Engineer: The target is an alpha/beta fold hydrolase from Actinomycetes.

Target sequence: MTTYLADAAEDLTADGPSATFTYRRIGPRGGIPLVLLNRVRGTLDWWDPELLDRLAAAHDVIVFDNVGTGYTAGTPHDSVEGLADGTVEFIEALGLPQVDLLGWTLGGTVAQRIARTRPDLVRKLVVAA

Starting minibinder: MRIEFLYEGRIYAIDLKDEVTIEVPDKEILISSSNAIEILMSMTEEELEALAKQENVKEIDDN

Here is the predicted structure of the unmutated complex.
């Protein structure tokens, strides 16, 4: 019973034009999903599972491996622009018309770029530096 | 800890060095490095507006 929902969640996949993304999704459905953007080279299991479970108490939480990280195959992006493009590809592969973003360090910079270049895609943004 | 949030197309930043009590309409909200993410993710647009107006919250101009 000490197992976090985040640690017990199934690894899922979403097929995008350039990659098949690995992700996990926990929490209540029906609202705008919350997508977490990792620090440099972070994988979906690098998030603190206690944090994820607390967010999932009220939010539809999504963590994923961007192109070339974790279990998502491909050549990793080496720019904020590339990471943002990969993130948008993932969001669109899930068919999500709008999301909230939480960005951690580099993921915060990526989230800000998405909010600037795709403002209709991003409802809420929080950056933890 | 530095935390940032979006309000009306603008990005604002808070430096959380210690626990900070931030006054918003109808209540006081205690924000610390341990709860800031959860608090901000649950704030209403009205609460985010009030937060953006606090003295220790600054808009980031580099867009």
């Amino acid at each position: 019973m000490t197992t976090y929902l985040a640690d017990a969640a199934e690894d899922l996949t979403a097929d995008g034009p350039s990659a098949t993304f690995t992700y996990r999704r926990i929490g209540p459905r029906g609202g705008i999903p919350l997508v977490l953007l990792n620090r440099v080279r972070g994988t979906l299991d690098w998030w603190d599972p206690e944090l994820l479970d607390r967010l999932a108490a009220a939010h539809d939480v999504i963590v994923f491996d961007n192109v070339g990280t974790g279990y998502t195959a491909g050549t990793p992006h080496d720019s904020v622009e590339g990471l943002a493009d990969g993130t948008v590809e993932f969001i669109e592969a899930l068919g999500l018309p709008q999301v909230d973003l939480l960005g951690w360090t580099l993921g915060g910079t990526v989230a800000q770029r998405i909010a600037r270049t795709r403002p209709d895609l991003v409802r809420k943004l929080v950056v933890a530096a | 800890m530095r935390i940032e949030f979006l309000y009306e197309g603008r990005i604002y930043a808070i430096d959380l060095k210690d626990e900070v009590t931030i006054e918003v309409p109808d209540k006081e909200i205690l924000i610390s490095s341990s709860n800031a993410i959860e608090i901000l993710m649950s704030m209403t647009e009205e609460e985010l507006e009030a937060l953006a107006k606090q003295e220790n919250v600054k808009e980031i101009d580099d867009n």

All structures and outcomes here are computed, not measured by experiment.

Does mutating the binder from I to V at position 3 and S to N at position 42 improve binding?

Analyst: Yes, an improvement is predicted. Helical N42 hydrogen-bonds to target H59, which serine only grazed, and neighbouring M41 gains packing against target L55 and H59. The smaller V3, on the first strand, gives up packing on target V126. Both mutations carry forward, with the credit undivided.

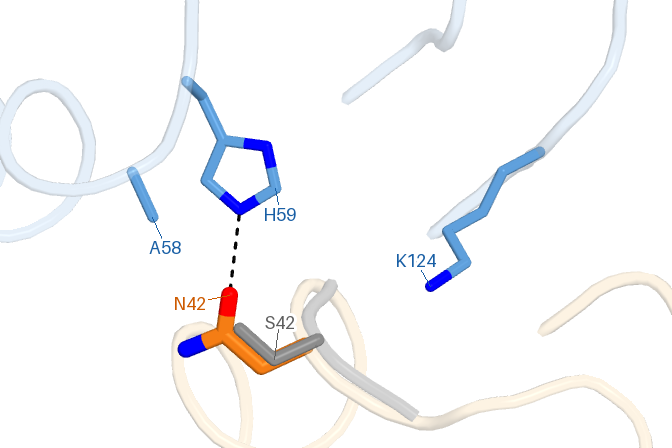
S to N at position 42 near target A58, H59 and K124, with the old side chain gray, the new orange and target residues blue. Throughout, dashed lines are the polar contacts of just the one model drawn; some don't hold up in repeat predictions, and the text doesn't count them.

Engineer: I'm tempted to drop L to V at position 30 with D to H at position 62. Would I miss a better binder?

Analyst: Yes, keep both; predicted binding improves. In the binder's tail, H62 trades a salt bridge with target R116 for packing against both Q112 and R116, so a ring may suit this patch. Position 30 makes no lasting target contact either way.

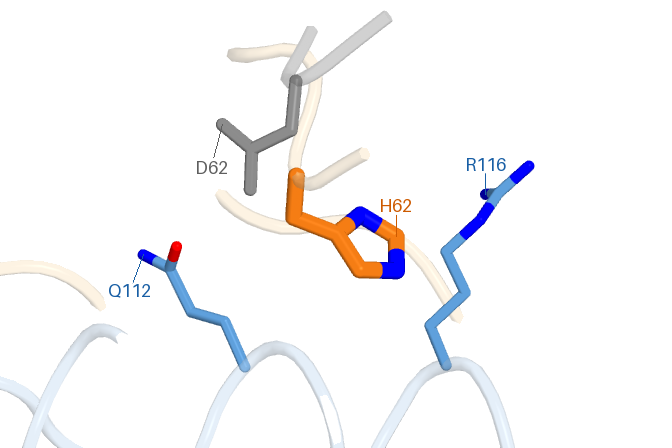
D to H at position 62, with target Q112 and R116.

Engineer: Does M to Y at position 1, L to R at position 40 and N to Q at position 42 bind more tightly than the running best?

Analyst: No, predicted binding is far weaker, and the binder finds no reliable placement. L40 lay against target V126, a greasy surface that probably disfavors arginine, and N42 reached target H59. The terminal M1 hardly touched the target. Any of these mutations could contribute.

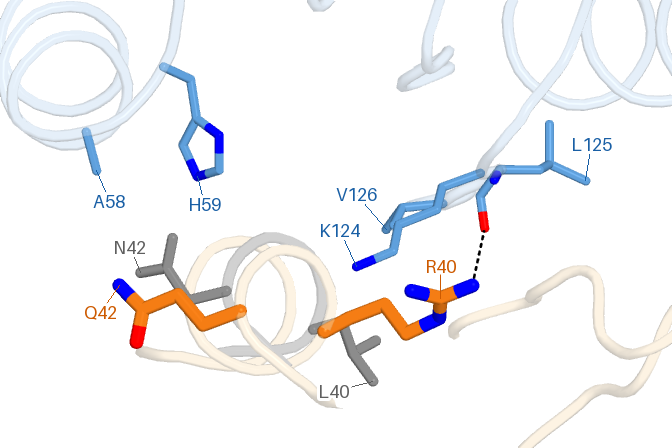
L to R at position 40 and N to Q at position 42, with target A58, H59, K124, L125 and V126.

Engineer: Is M to I at position 1, M to Q at position 41 and I to L at position 60 an improvement?

Analyst: No, a large predicted regression. Q41 hydrogen-bonds to target D100 but loses methionine's packing on K124 and V126, suggesting that a polar amide fills this largely hydrophobic site poorly. Loop positions 1 and 60 have little target contact before or after.

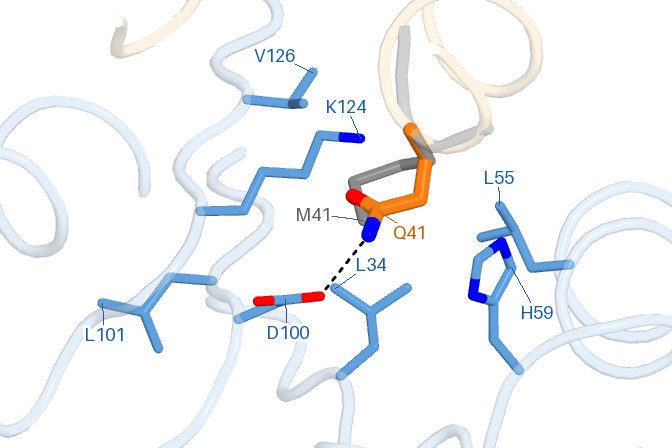
M to Q at position 41, with target L34, L55, H59, D100, L101, K124 and V126.

Engineer: Would dropping E to F at position 4 with M to Y at position 41 cost me a better binder?

Analyst: No, drop it; predicted binding declines. F4 keeps the strand pairing with target V127 but cannot hydrogen-bond to Q112. Y41 bonds to target D100 yet loses L55, and the backbone bond from binder L40 to target K124 disappears. The rigid ring may fit less well than flexible methionine.

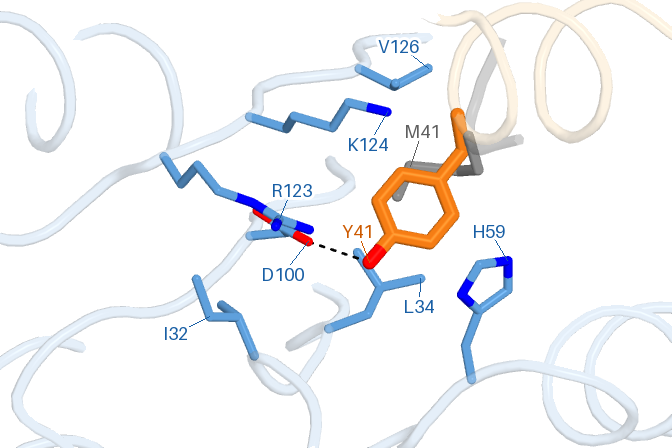
M to Y at position 41, with target I32, L34, H59, D100, R123, K124 and V126.

Engineer: Does E to A at position 4 with N to D at position 63 bind more tightly than the running best?

Analyst: No, predicted binding is essentially unchanged, so the running best stays. A4 loses the hydrogen bond to target Q112 but still pairs with V127, while terminal D63 loses its bond to target R116. Those side-chain bonds seem dispensable, though new packing by binder V3 and I11 may compensate.

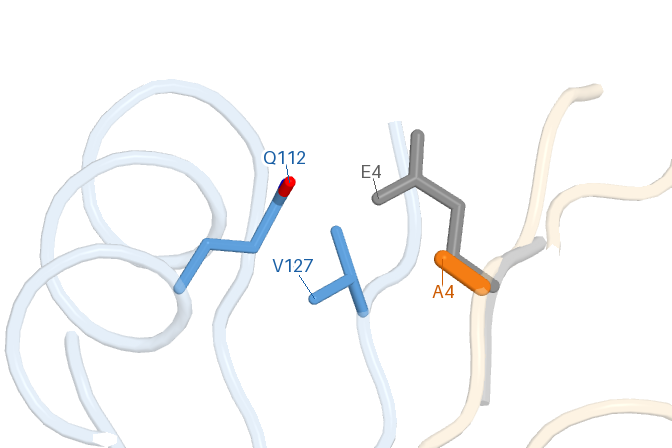
E to A at position 4, with target Q112 and V127.

Engineer: Does L to F at position 40 with L to I at position 48 represent an improvement?

Analyst: No, a regression is predicted. F40 retains leucine's contacts with target K124 and V126, and position 48, on the second helix, still only brushes K124. The contacts don't explain the decline well.

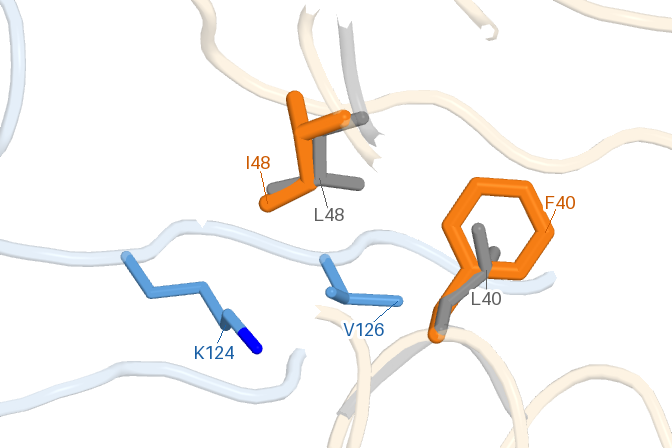
L to F at position 40 and L to I at position 48, with target K124 and V126.

Engineer: I might drop F to N at position 5 with I to M at position 37. Would I miss a better binder?

Analyst: No, predicted binding falls sharply, leaving no dependable model of the complex. Helical I37 sat against target L51, L102 and A128, where its branched shape may matter. F5 scarcely touched the target but could support the binder's own fold.

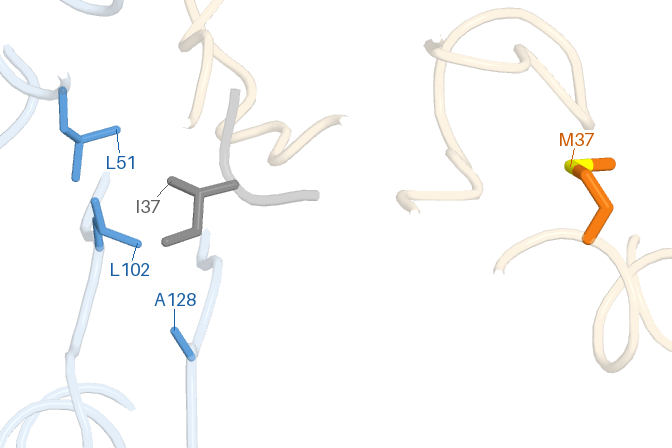
I to M at position 37, laid onto the earlier design's pose, with target L51, L102 and A128.

Engineer: Does R to A at position 2, E to K at position 38 and L to F at position 48 tighten binding?

Analyst: No, it is predicted to be much weaker. K38 loses the salt bridge to target R54 and brings a like charge near it, a plausible cause. A2 keeps its backbone bond to target A129 but loses the packing there. F48 now leans on target K124, while binder L40 loses its bond to that residue.

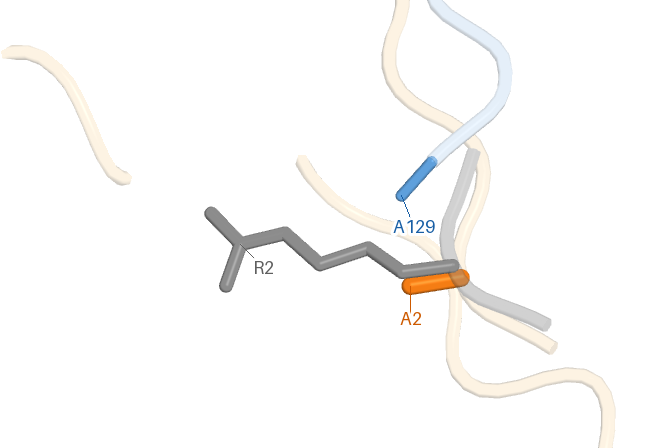
R to A at position 2, with target A129.

Engineer: Is I to L at position 11 with H to Y at position 62 an improvement?

Analyst: Yes, a predicted improvement, and both carry forward. On the second strand, L11 rests against target Q112, which isoleucine only skimmed. Y62 adds target A115 to its contacts with Q112 and R116, and binder N63 gains a backbone bond to Q112. Together they probably cover this target helix better.

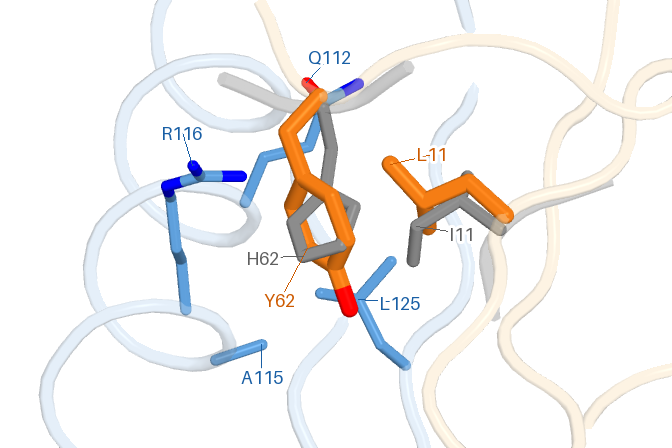
H to Y at position 62 and I to L at position 11, with target Q112, A115, R116 and L125.

Engineer: Would skipping E to K at position 4 with E to K at position 38 mean missing a better binder?

Analyst: No, skip it; predicted binding drops steeply. K4 preserves the contacts with target Q112 and V127, but K38 again loses R54, and binder I37 slips off target L51. That points toward position 38, although neither charge reversal appears alone.

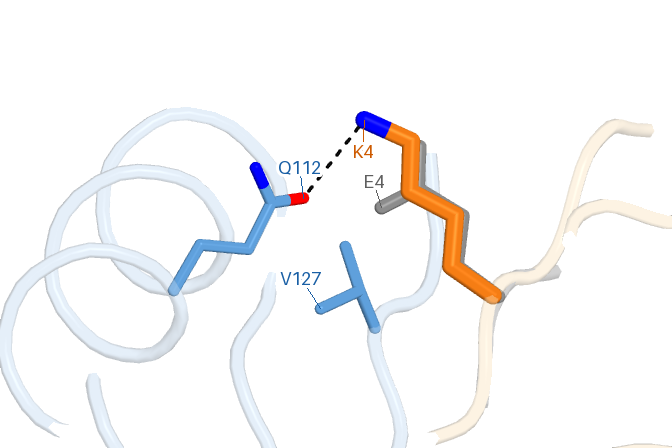
E to K at position 4, with target Q112 and V127.

Engineer: Does F to L at position 5 with L to F at position 6 bind more tightly than the running best?

Analyst: No, far more weakly by prediction, with no credible bound arrangement. L6 paired with target L125 through its backbone and packed against it. A bulky ring might crowd that pairing, or losing F5 might unsettle the binder's strand.

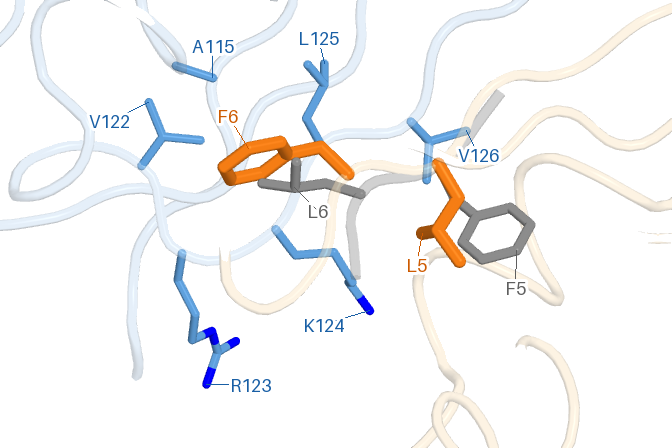
L to F at position 6 and F to L at position 5, with target A115, V122, R123, K124, L125 and V126.

Engineer: Does R to M at position 2, L to M at position 6 and N to Q at position 63 improve binding?

Analyst: Yes, an improvement is predicted, and all three join the running best. M6 keeps the pairing with target L125 and extends its packing to K124. The longer Q63 hydrogen-bonds to target T109, which asparagine only lay against. M2 retains the backbone bond to target A129. Extra reach may help, but no mutation is isolated.

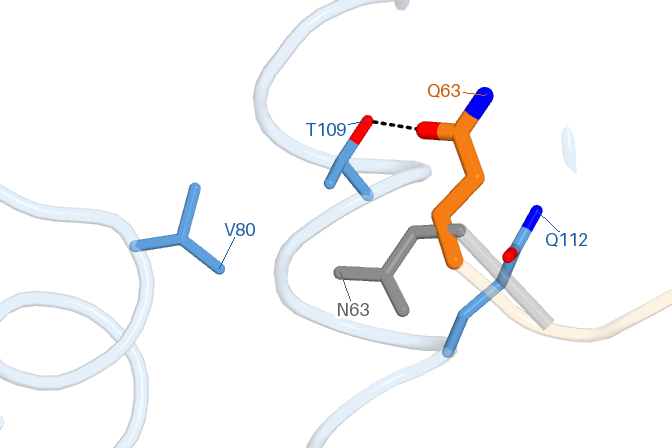
N to Q at position 63, with target V80, T109 and Q112.

Engineer: I'm tempted to drop F to Y at position 5 with L to I at position 48. Would I lose a better binder?

Analyst: No, drop it; predicted binding declines greatly. Both positions remain at the fringe, Y5 near target L125 and V126, and I48 near K124. Contacts don't account for this; disturbed packing within the binder is one possibility.

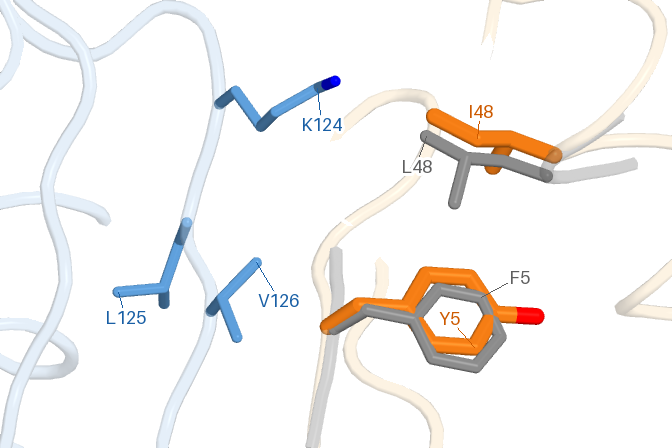
F to Y at position 5 and L to I at position 48, with target K124, L125 and V126.

Engineer: Does F to V at position 5 with E to L at position 38 bind the target more tightly?

Analyst: No, predicted binding is weaker. L38 replaces the salt bridge with packing on target L51, R54 and L55, while V5 remains marginal to the interface. Either that packing cannot replace the charge pair, or the loss of F5 outweighs it.

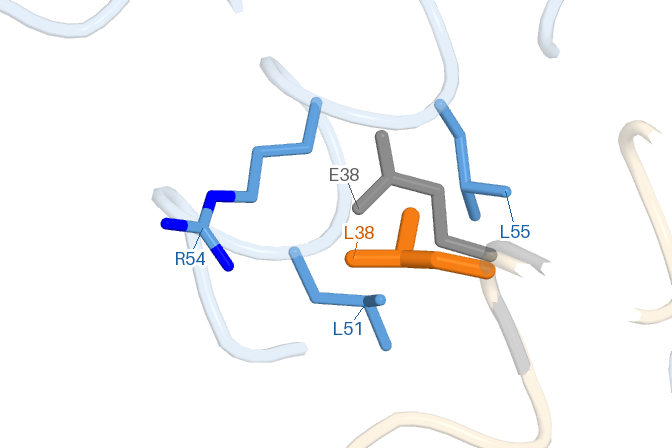
E to L at position 38, with target L51, R54 and L55.

Engineer: Is V to I at position 3, I to V at position 37 and L to D at position 40 an improvement?

Analyst: No, a large predicted regression, with the binder's placement uncertain. V37 offers less bulk to target L51, L102 and A128, and D40 would put a charge beside target V126. Those seem likelier causes than I3, which restores the starting residue.

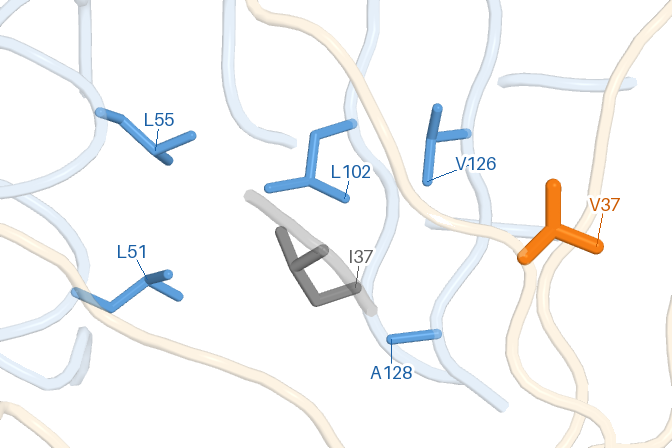
I to V at position 37, laid onto the earlier design's pose, with target L51, L55, L102, V126 and A128.

Engineer: Would I miss a better binder by dropping E to D at position 4, L to F at position 11 and E to P at position 38?

Analyst: No, predicted binding declines. The shorter D4 no longer bonds to target Q112. P38 touches target L51 and R54 but forms no salt bridge, and proline can strain a helix. F11 adds contact with target R116, while binder Q63 loses its bonds to T109 and Q112.

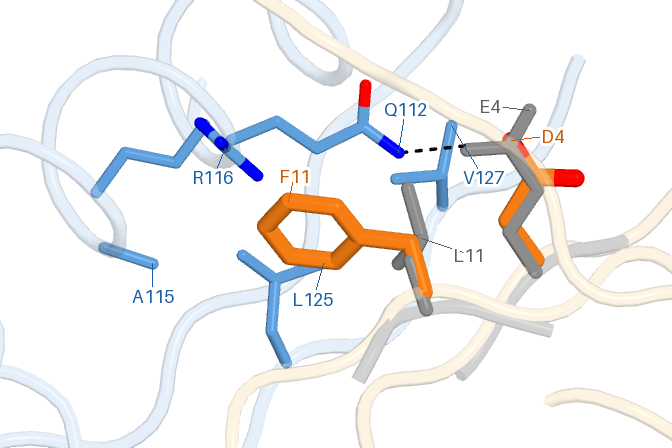
E to D at position 4 and L to F at position 11, with target Q112, A115, R116, L125 and V127.

Engineer: Does L to F at position 11, E to Q at position 38 and L to K at position 40 bind more tightly than the running best?

Analyst: No, predicted binding is far weaker, with no trustworthy docking. Q38 lacks the charge that paired with target R54, and K40 brings a charge toward V126. F11 allowed a bound model last round, so it is probably not the sole cause.

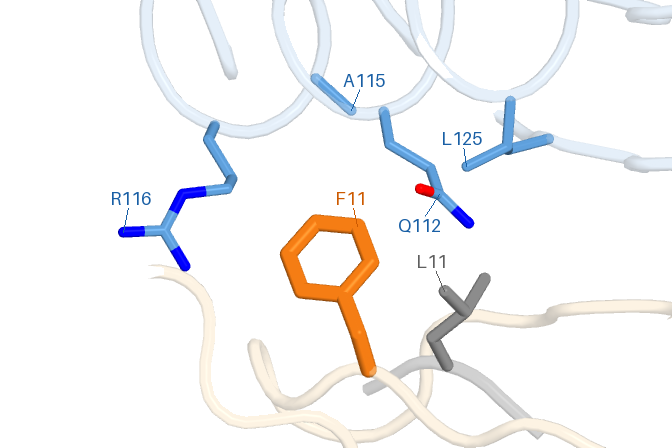
L to F at position 11, with target Q112, A115, R116 and L125.

Engineer: Which design comes out best, and what does this target want?

Analyst: The running best from round 13, which has a confidently modelled interface and is predicted to bind far better than the start.

Final sequence: MMVEFMYEGRLYAIDLKDEVTIEVPDKEIVISSSNAIEILMNMTEEELEALAKQENVKEIDYQ

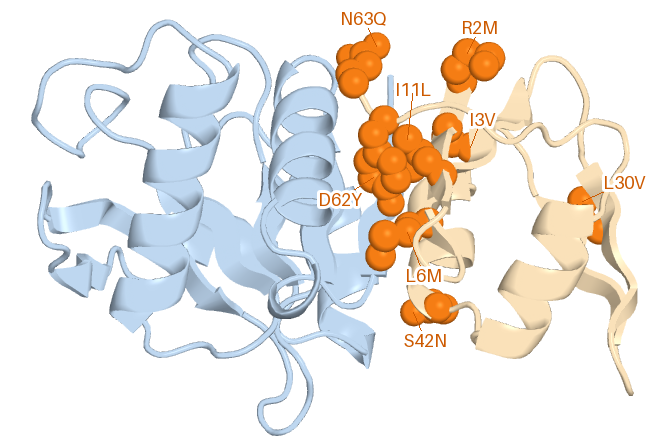
The final complex, with the target pale blue, the binder pale orange and side chains that differ from the start as orange spheres.

The predictions favor a binder strand whose backbone at positions 2, 4 and 6 pairs with target A129, V127 and L125. The side chain at 4 seems to matter less, while flexible methionine suits 6.

On the binder's helix, they favor aliphatic I37, L40 and M41 against the hydrophobic surface around target L51, L102 and V126, flanked by acidic E38 for R54 and the amide of N42 for H59. Binder L11, aromatic Y62 and polar Q63 cover the target helix from T109 to R116.

They disfavor charge at 40, glutamine or tyrosine at 41, and replacing I37 or E38. Every variant changing F5 or L48 also fares worse, despite their slight target contact. Because the mutations come in groups, each of these preferences remains an inference.